Biochemist: The target is sex-regulated protein janus-A from Cherax quadricarinatus.

Target sequence: MASLLGKVDDVDIDSGTFKYILIKVHHSPPEGTETSKFITRGYRSASFHSDVYDQVVPGIEKLGLDCECVGGGRIQHNPDTKTIEVYGYSQGYGKADHSITVGLLKAKYPDYNKITFSNDGY

Starting binder: DAERERYERELRELQEWLARTEAKLAAALAAGDGKREQRKIREHKRSIRLLRAAIEEVEAILAQ

This is the structural model for those sequences.
């Protein structure tokens, strides 16, 4: 079959300002090479970065995949102006490599006017 | 004052997150020796280190 990784969306984020995490999803078949990809998730409803992760993990594991949170931050997503800014860090997961996140976002939103990151802020 | 109250709230939130992560670590240790469980164990240990450092920083601010 095509990879199980393809069943997990690369990007699932809200609009507005919210905490986000960068997740590495692993596919470890009993025979064959391990593969992985990065995904990003962020929801306005989350009080902590861990709330985002706890919401996401069960669906990934049900597919037979596993994952790890490789950092977090904050996203400001304005669909009206077609802009996204990625910045900050997570106190419990650390700072994500925001350049990876921006790459995922640019692929999902190719018509956006501005998708950028800063390694500053919280 | 308002600034002290904000730091005290942050401390409680970090302590809550730490407690939840310690429970997840205990559950992963009890679940066995699979690759998924070992990855979870490493992840939770890292998060606990980061959270403890963040708590120490807030505690130092409140002690001033």
């Amino acid at each position: 079959m095509a990879s199980l990784l393809g069943k997990v969306d690369d990007v699932d984020i809200d609009s507005g300002t919210f905490k986000y995490i960068l997740i590495k999803v692993h596919h470890s078949p009993p025979e064959g090479t391990e593969t992985s990809k990065f995904i990003t998730r962020g929801y306005r409803s989350a009080s902590f970065h861990s709330d985002v992760y706890d919401q996401v993990v069960p669906g990934i594991e049900k597919l037979g995949l596993d994952c790890e949170c490789v950092g977090g931050g904050r996203i400001q997503h304005n669909p009206d102006t077609k802009t996204i800014e990625v910045y900050g860090y997570s106190q419990g997961y650390g700072k994500a490599d925001h350049s990876i996140t921006v790459g995922l976002l640019k692929a999902k939103y190719p018509d956006y006017n501005k998708i950028t990151f800063s390694n500053d802020g919280y | 004052d308002a600034e002290r109250e904000r730091y005290e709230r942050e401390l409680r939130e970090l302590q809550e997150w730490l407690a939840r992560t310690e429970a997840k670590l205990a559950a992963a240790l009890a679940a066995g020796d699979g690759k998924r469980e070992q990855r979870k164990i490493r992840e939770h240990k890292r998060s606990i280190r980061l959270l403890r450092a963040a708590i120490e920083e807030v505690e130092a601010i409140l002690a001033q």

Structural biologist: All structures and binding effects discussed here are computed predictions, not laboratory measurements.

Biochemist: What happens with R36N and L51F, both in the binder's second helix?

Structural biologist: The pair is predicted to weaken binding. N36 still touches target D66 but lacks arginine's hydrogen bond to the target's L65 backbone. F51 lies against target G92, as leucine does. Elsewhere, binder W17 trades target G92 and Y93 for F48, and binder R20 loses its hydrogen bond to target S50. The bulkier ring may shift the first helix, though neither edit is isolated.

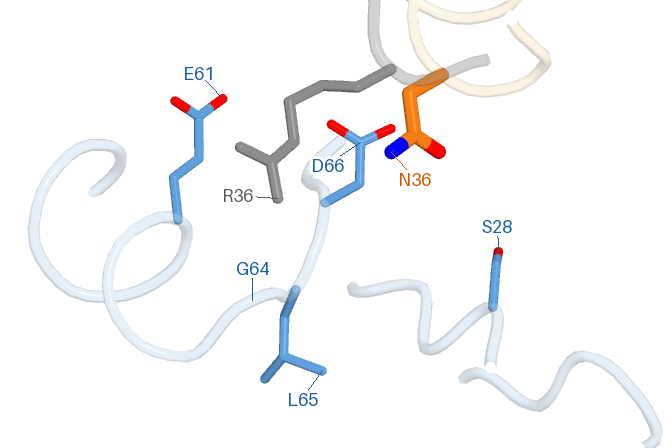
R36N near target L65 and D66, with the old side chain gray, the new one orange and target residues blue. The close-ups each come from a single predicted structure, whose polar contacts are dashed; the description keeps to bonds found in a majority of the models.

Biochemist: And L14Y in the first helix, with E43P and L51Y in the second?

Structural biologist: Predicted binding is greatly reduced. No reliable bound arrangement emerges, so the original contacts with target Q91, Y53 and G92 cannot be followed. Proline lacks the amide hydrogen a helix needs, making it a plausible cause, but either tyrosine could also crowd the interface.

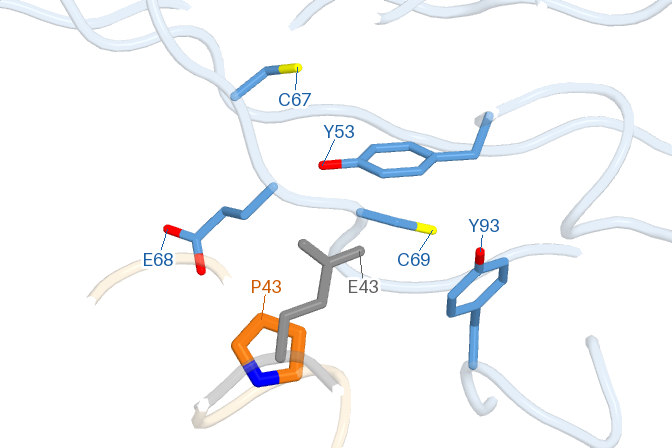
E43P, shown with target Y53, E68 and Y93.

Biochemist: What about E13Y, in the first helix, plus R36K?

Structural biologist: Predicted binding is essentially unchanged, so the starting design remains the baseline. Y13 rests against target F48, as glutamate does. K36 keeps contact with target D66 but drops the bond to the L65 backbone, suggesting that this bond is dispensable.

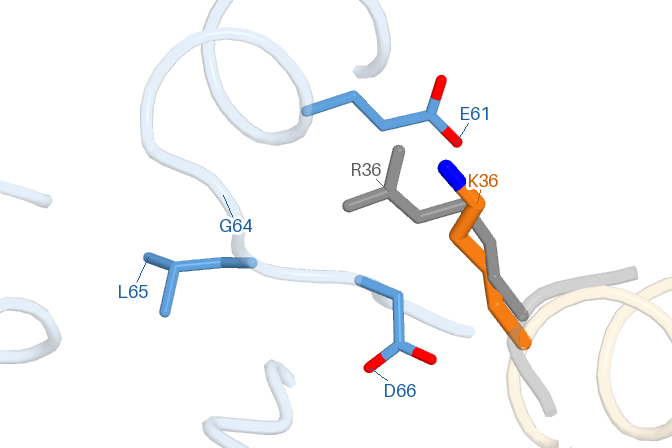
R36K beside target L65 and D66.

Biochemist: How does a variant with E10N, E43F and L50I fare?

Structural biologist: It is expected to be a much stronger binder and becomes the baseline. F43 gives up glutamate's hydrogen bond to target Y53 and nestles among Y53, E68, C69 and Y93. N10 preserves the hydrogen bond to target Q91, and I50 still covers target G92 and Y93. Binder S47 also gains contact with target Y93, and binder R39 bonds to target S28. An aromatic ring between two tyrosines is an appealing explanation, although the three edits arrive together.

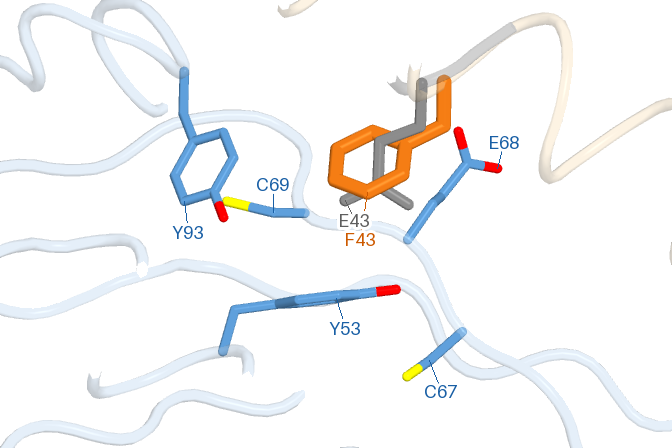
E43F among target Y53, E68, C69 and Y93.

Biochemist: From there, what do R39K and L51K do?

Structural biologist: They are predicted to diminish binding sharply. R39 reaches target H26, S28, E34 and D66, whereas K39 retains only the E34 salt bridge. K51 loses leucine's contact with target G92 and merely grazes Y93. Binder R46 and S47 also lose their hydrogen bonds to that loop's backbone. A charge replacing a nonpolar contact at 51 may unsettle the whole helix.

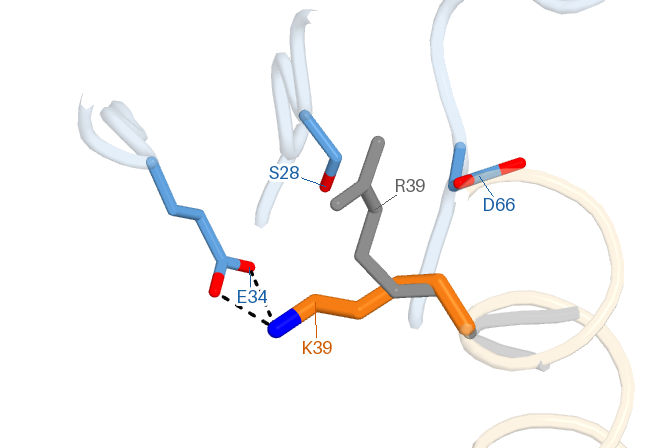
R39K with target S28, E34 and D66, the old binder overlaid on the new pose.

Biochemist: Suppose the edits are E13D, R46E and S47T.

Structural biologist: That variant is expected to be a weaker binder. D13 still meets target F48, but E46 has no lasting contact to replace arginine's bond to the target's Y93 backbone. T47 touches Y93 without serine's bond to target G92, and binder I50 slips off Y93. I infer a looser hold on this loop.

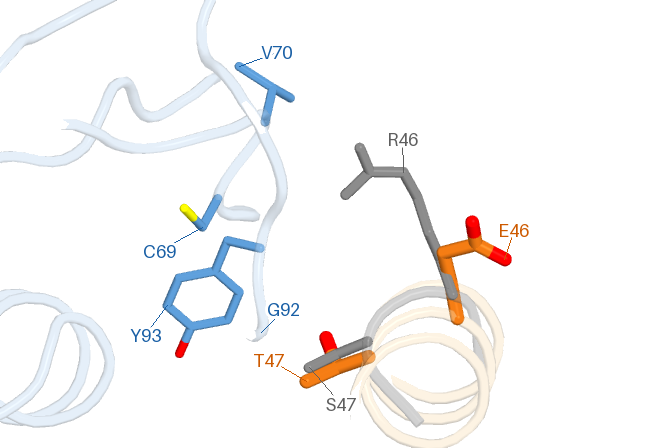
S47T and R46E near target G92 and Y93.

Biochemist: What comes of F43E, S47F and I50V, all along the second helix?

Structural biologist: Together they are predicted to weaken binding severely. E43 hydrogen-bonds to target Y53 and the C69 backbone but leaves Y93, as does the smaller V50. F47 touches both target tyrosines, at the cost of serine's bond to G92, while binder R46 switches from the target's Y93 backbone to that of C69. A ring at 47 apparently cannot stand in for one at 43 in this combination.

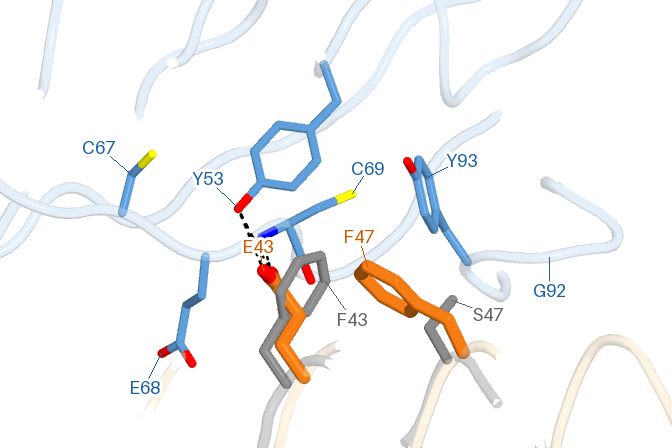
F43E and S47F with target Y53, C69, G92 and Y93.

Biochemist: And R36I with A54S, toward opposite ends of that helix?

Structural biologist: Predicted binding is improved, and both edits join the baseline. I36 stays against target D66, despite giving up the salt bridge and the bond to L65. Where alanine only brushes target Q91, S54 sits against it and hydrogen-bonds to its backbone. The small hydroxyl may supply the gain, but its share cannot be separated from isoleucine's.

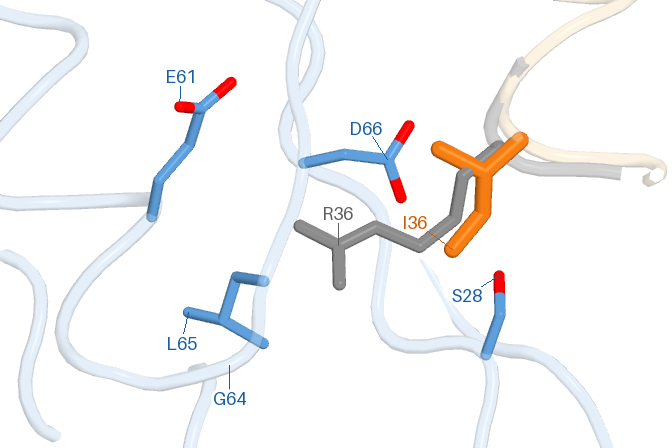
R36I near target S28, L65 and D66.

Biochemist: What is the result of L14N, R20L and I50E?

Structural biologist: Predicted binding is reduced. N14 swaps leucine's packing against target Q91 for a hydrogen bond, and L20 cannot make arginine's bond to target S50. Isoleucine at 50 spans target G92, Y93 and G94, whereas E50 reaches only G92. Placing a carboxylate against that uncharged loop is probably costly, though the other edits may contribute.

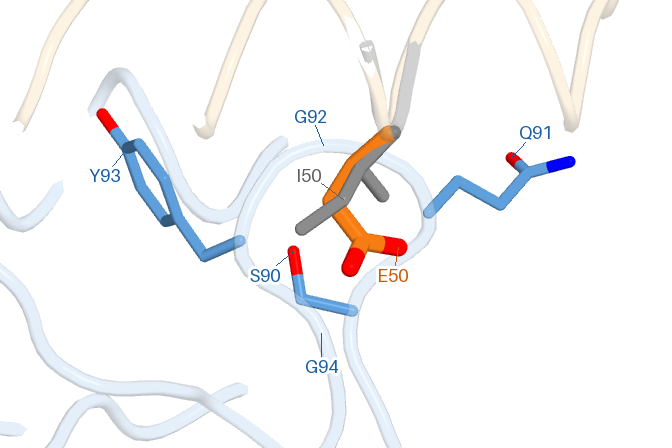
I50E beside target G92, Y93 and G94.

Biochemist: How about F43L together with S54Y?

Structural biologist: This is expected to be a far weaker binder. L43 keeps target Y53, C69 and Y93 but misses E68. Y54 leans on target Y89 and Q91 without serine's hydrogen bond to the backbone. Added contacts from binder E16 and W17 do not compensate. Leucine may fill the site less well than a flat ring, or tyrosine may be too large at 54.

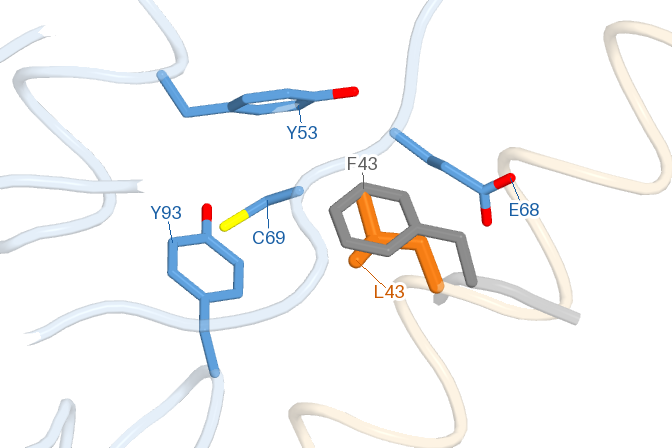
F43L among target Y53, E68, C69 and Y93.

Biochemist: What does E5R do, early in the first helix?

Structural biologist: It leaves predicted binding about the same and is not kept. Neither side chain makes a persistent contact with the target, which probably explains why reversing the charge matters so little.

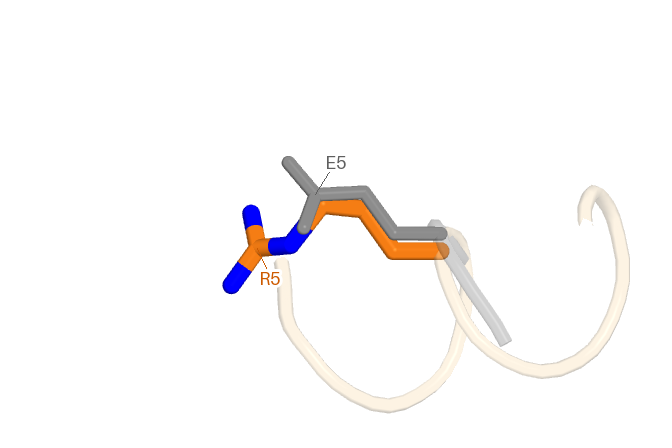
E5R, with no target residue close enough to be drawn.

Biochemist: And F43E by itself?

Structural biologist: That edit is predicted to diminish binding. Glutamate again bonds to target Y53 and the C69 backbone, but both it and binder S47 lose touch with target Y93. This isolates position 43: phenylalanine is preferred, presumably because burying a ring is worth more than hydrogen bonds from a charged group that must shed water.

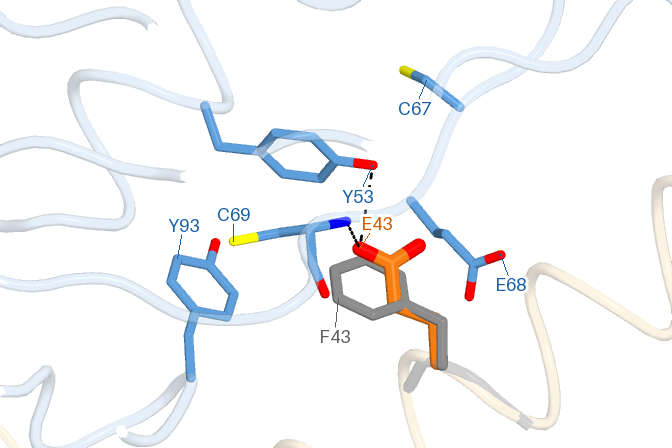
F43E alongside target Y53, C69 and Y93.

Biochemist: What if F43H is paired with R46Y?

Structural biologist: A weaker binder is expected. H43 contacts target Y53, E68 and C69, adding a bond to the C69 backbone, but misses Y93. Y46 only skims Y93, where arginine bonds to its backbone, and binder I50 loses it too. Contact with this target tyrosine again seems important.

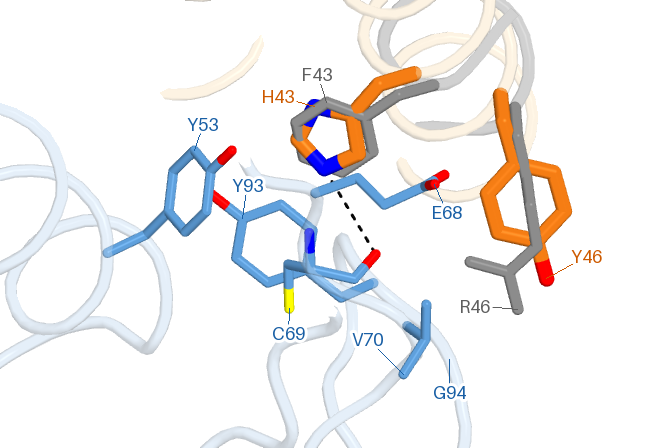
F43H and R46Y near target Y53, C69 and Y93.

Biochemist: How do L14H and S47Q turn out?

Structural biologist: They are predicted to weaken binding greatly. Yet H14 keeps contact with target Q91 and adds a hydrogen bond, while Q47 touches target Y93 just as serine does. The contacts do not explain this loss.

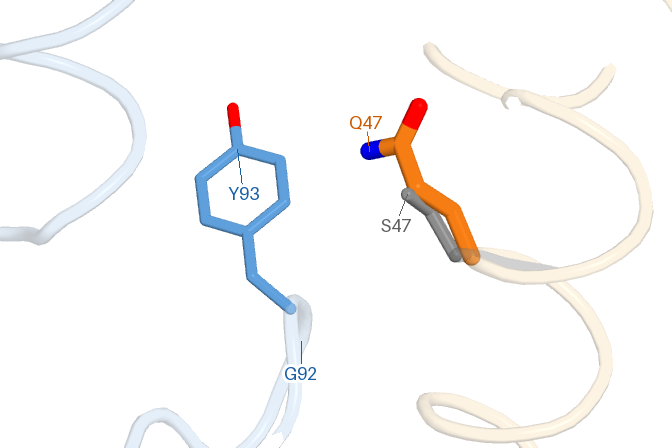
S47Q beside target G92 and Y93.

Biochemist: What about E13V, K35Q and S54H?

Structural biologist: Here predicted binding is reduced. V13 maintains contact with target F48, and H54 preserves the bond to the target's Q91 backbone. The clearest change is on the second helix at 35, where lysine's salt bridge to target E34 becomes a hydrogen bond from neutral glutamine. Losing that charge pairing may be responsible.

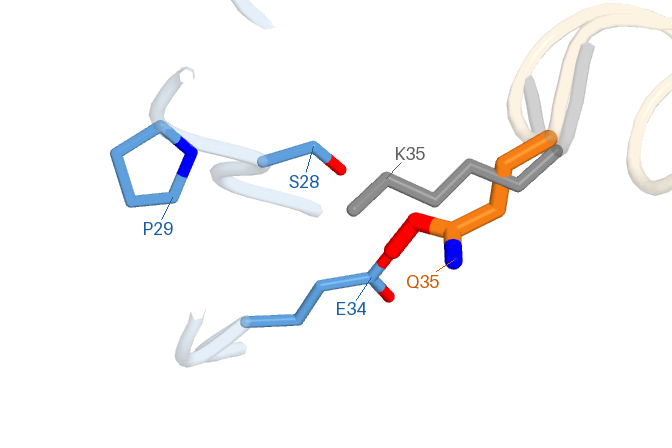
K35Q with target S28, P29 and E34.

Biochemist: And R20T combined with R39K?

Structural biologist: Predicted binding holds roughly level, so the baseline stands. T20 loses the hydrogen bond to target S50. K39 loses target E68 but keeps H26, the S28 bond and the salt bridges to E34 and D66, while binder I36 gains contact with S28. Lysine can evidently serve here, which points toward L51K in the earlier pairing, although the baseline differs.

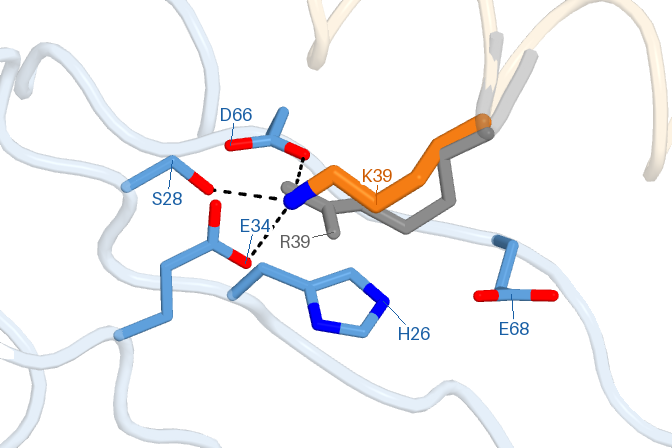
R39K among target H26, S28, E34 and D66.

Biochemist: What happens with E13G alone?

Structural biologist: It is predicted to boost binding and is carried forward. Glutamate lies against target F48, while glycine hardly reaches it, and binder L14 and W17 now meet that ring instead. Glycine usually costs a helix some stability, but removing the side chain seems to let these hydrophobic neighbours close in.

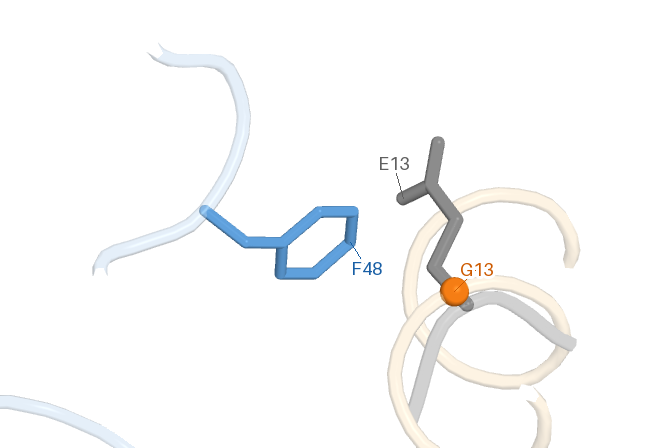
E13G next to target F48.

Biochemist: Which design comes out best overall?

Structural biologist: The one carrying E10N, E13G, R36I, E43F, L50I and A54S. It is expected to be a much stronger binder than the starting design, and its interface is modelled with confidence.

Final sequence: DAERERYERNLRGLQEWLARTEAKLAAALAAGDGKIEQRKIRFHKRSIRILRASIEEVEAILAQ

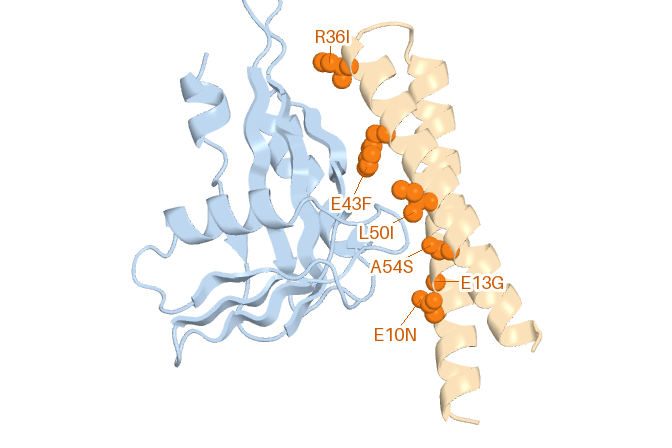
The whole final complex, with the target pale blue, the binder pale orange and side chains that differ from the start as orange spheres.

Biochemist: So what does this target want from a binder?

Structural biologist: The predictions favor phenylalanine at binder position 43, seated among target Y53, E68, C69 and Y93. They also favor a close fit to the target's Q91 to Y93 loop: hydrogen bonds from binder N10, R46 and S54, a small serine at 47, and aliphatic side chains at 50 and 51. On the first helix, glycine at 13 appears to give L14 and W17 access to target F48. Positive side chains at binder positions 24, 35, 39 and 40 complement the target's acidic D54, E34, D66 and E61, while positions 5, 20 and 36 look more tolerant.

The predictions disfavor glutamate at 43 most directly. From combined edits, and so less certainly, they also argue against proline within the helix, charges at 50 or 51, larger residues at 47, 51 or 54, and giving up contact with target Y93, even in exchange for extra hydrogen bonds.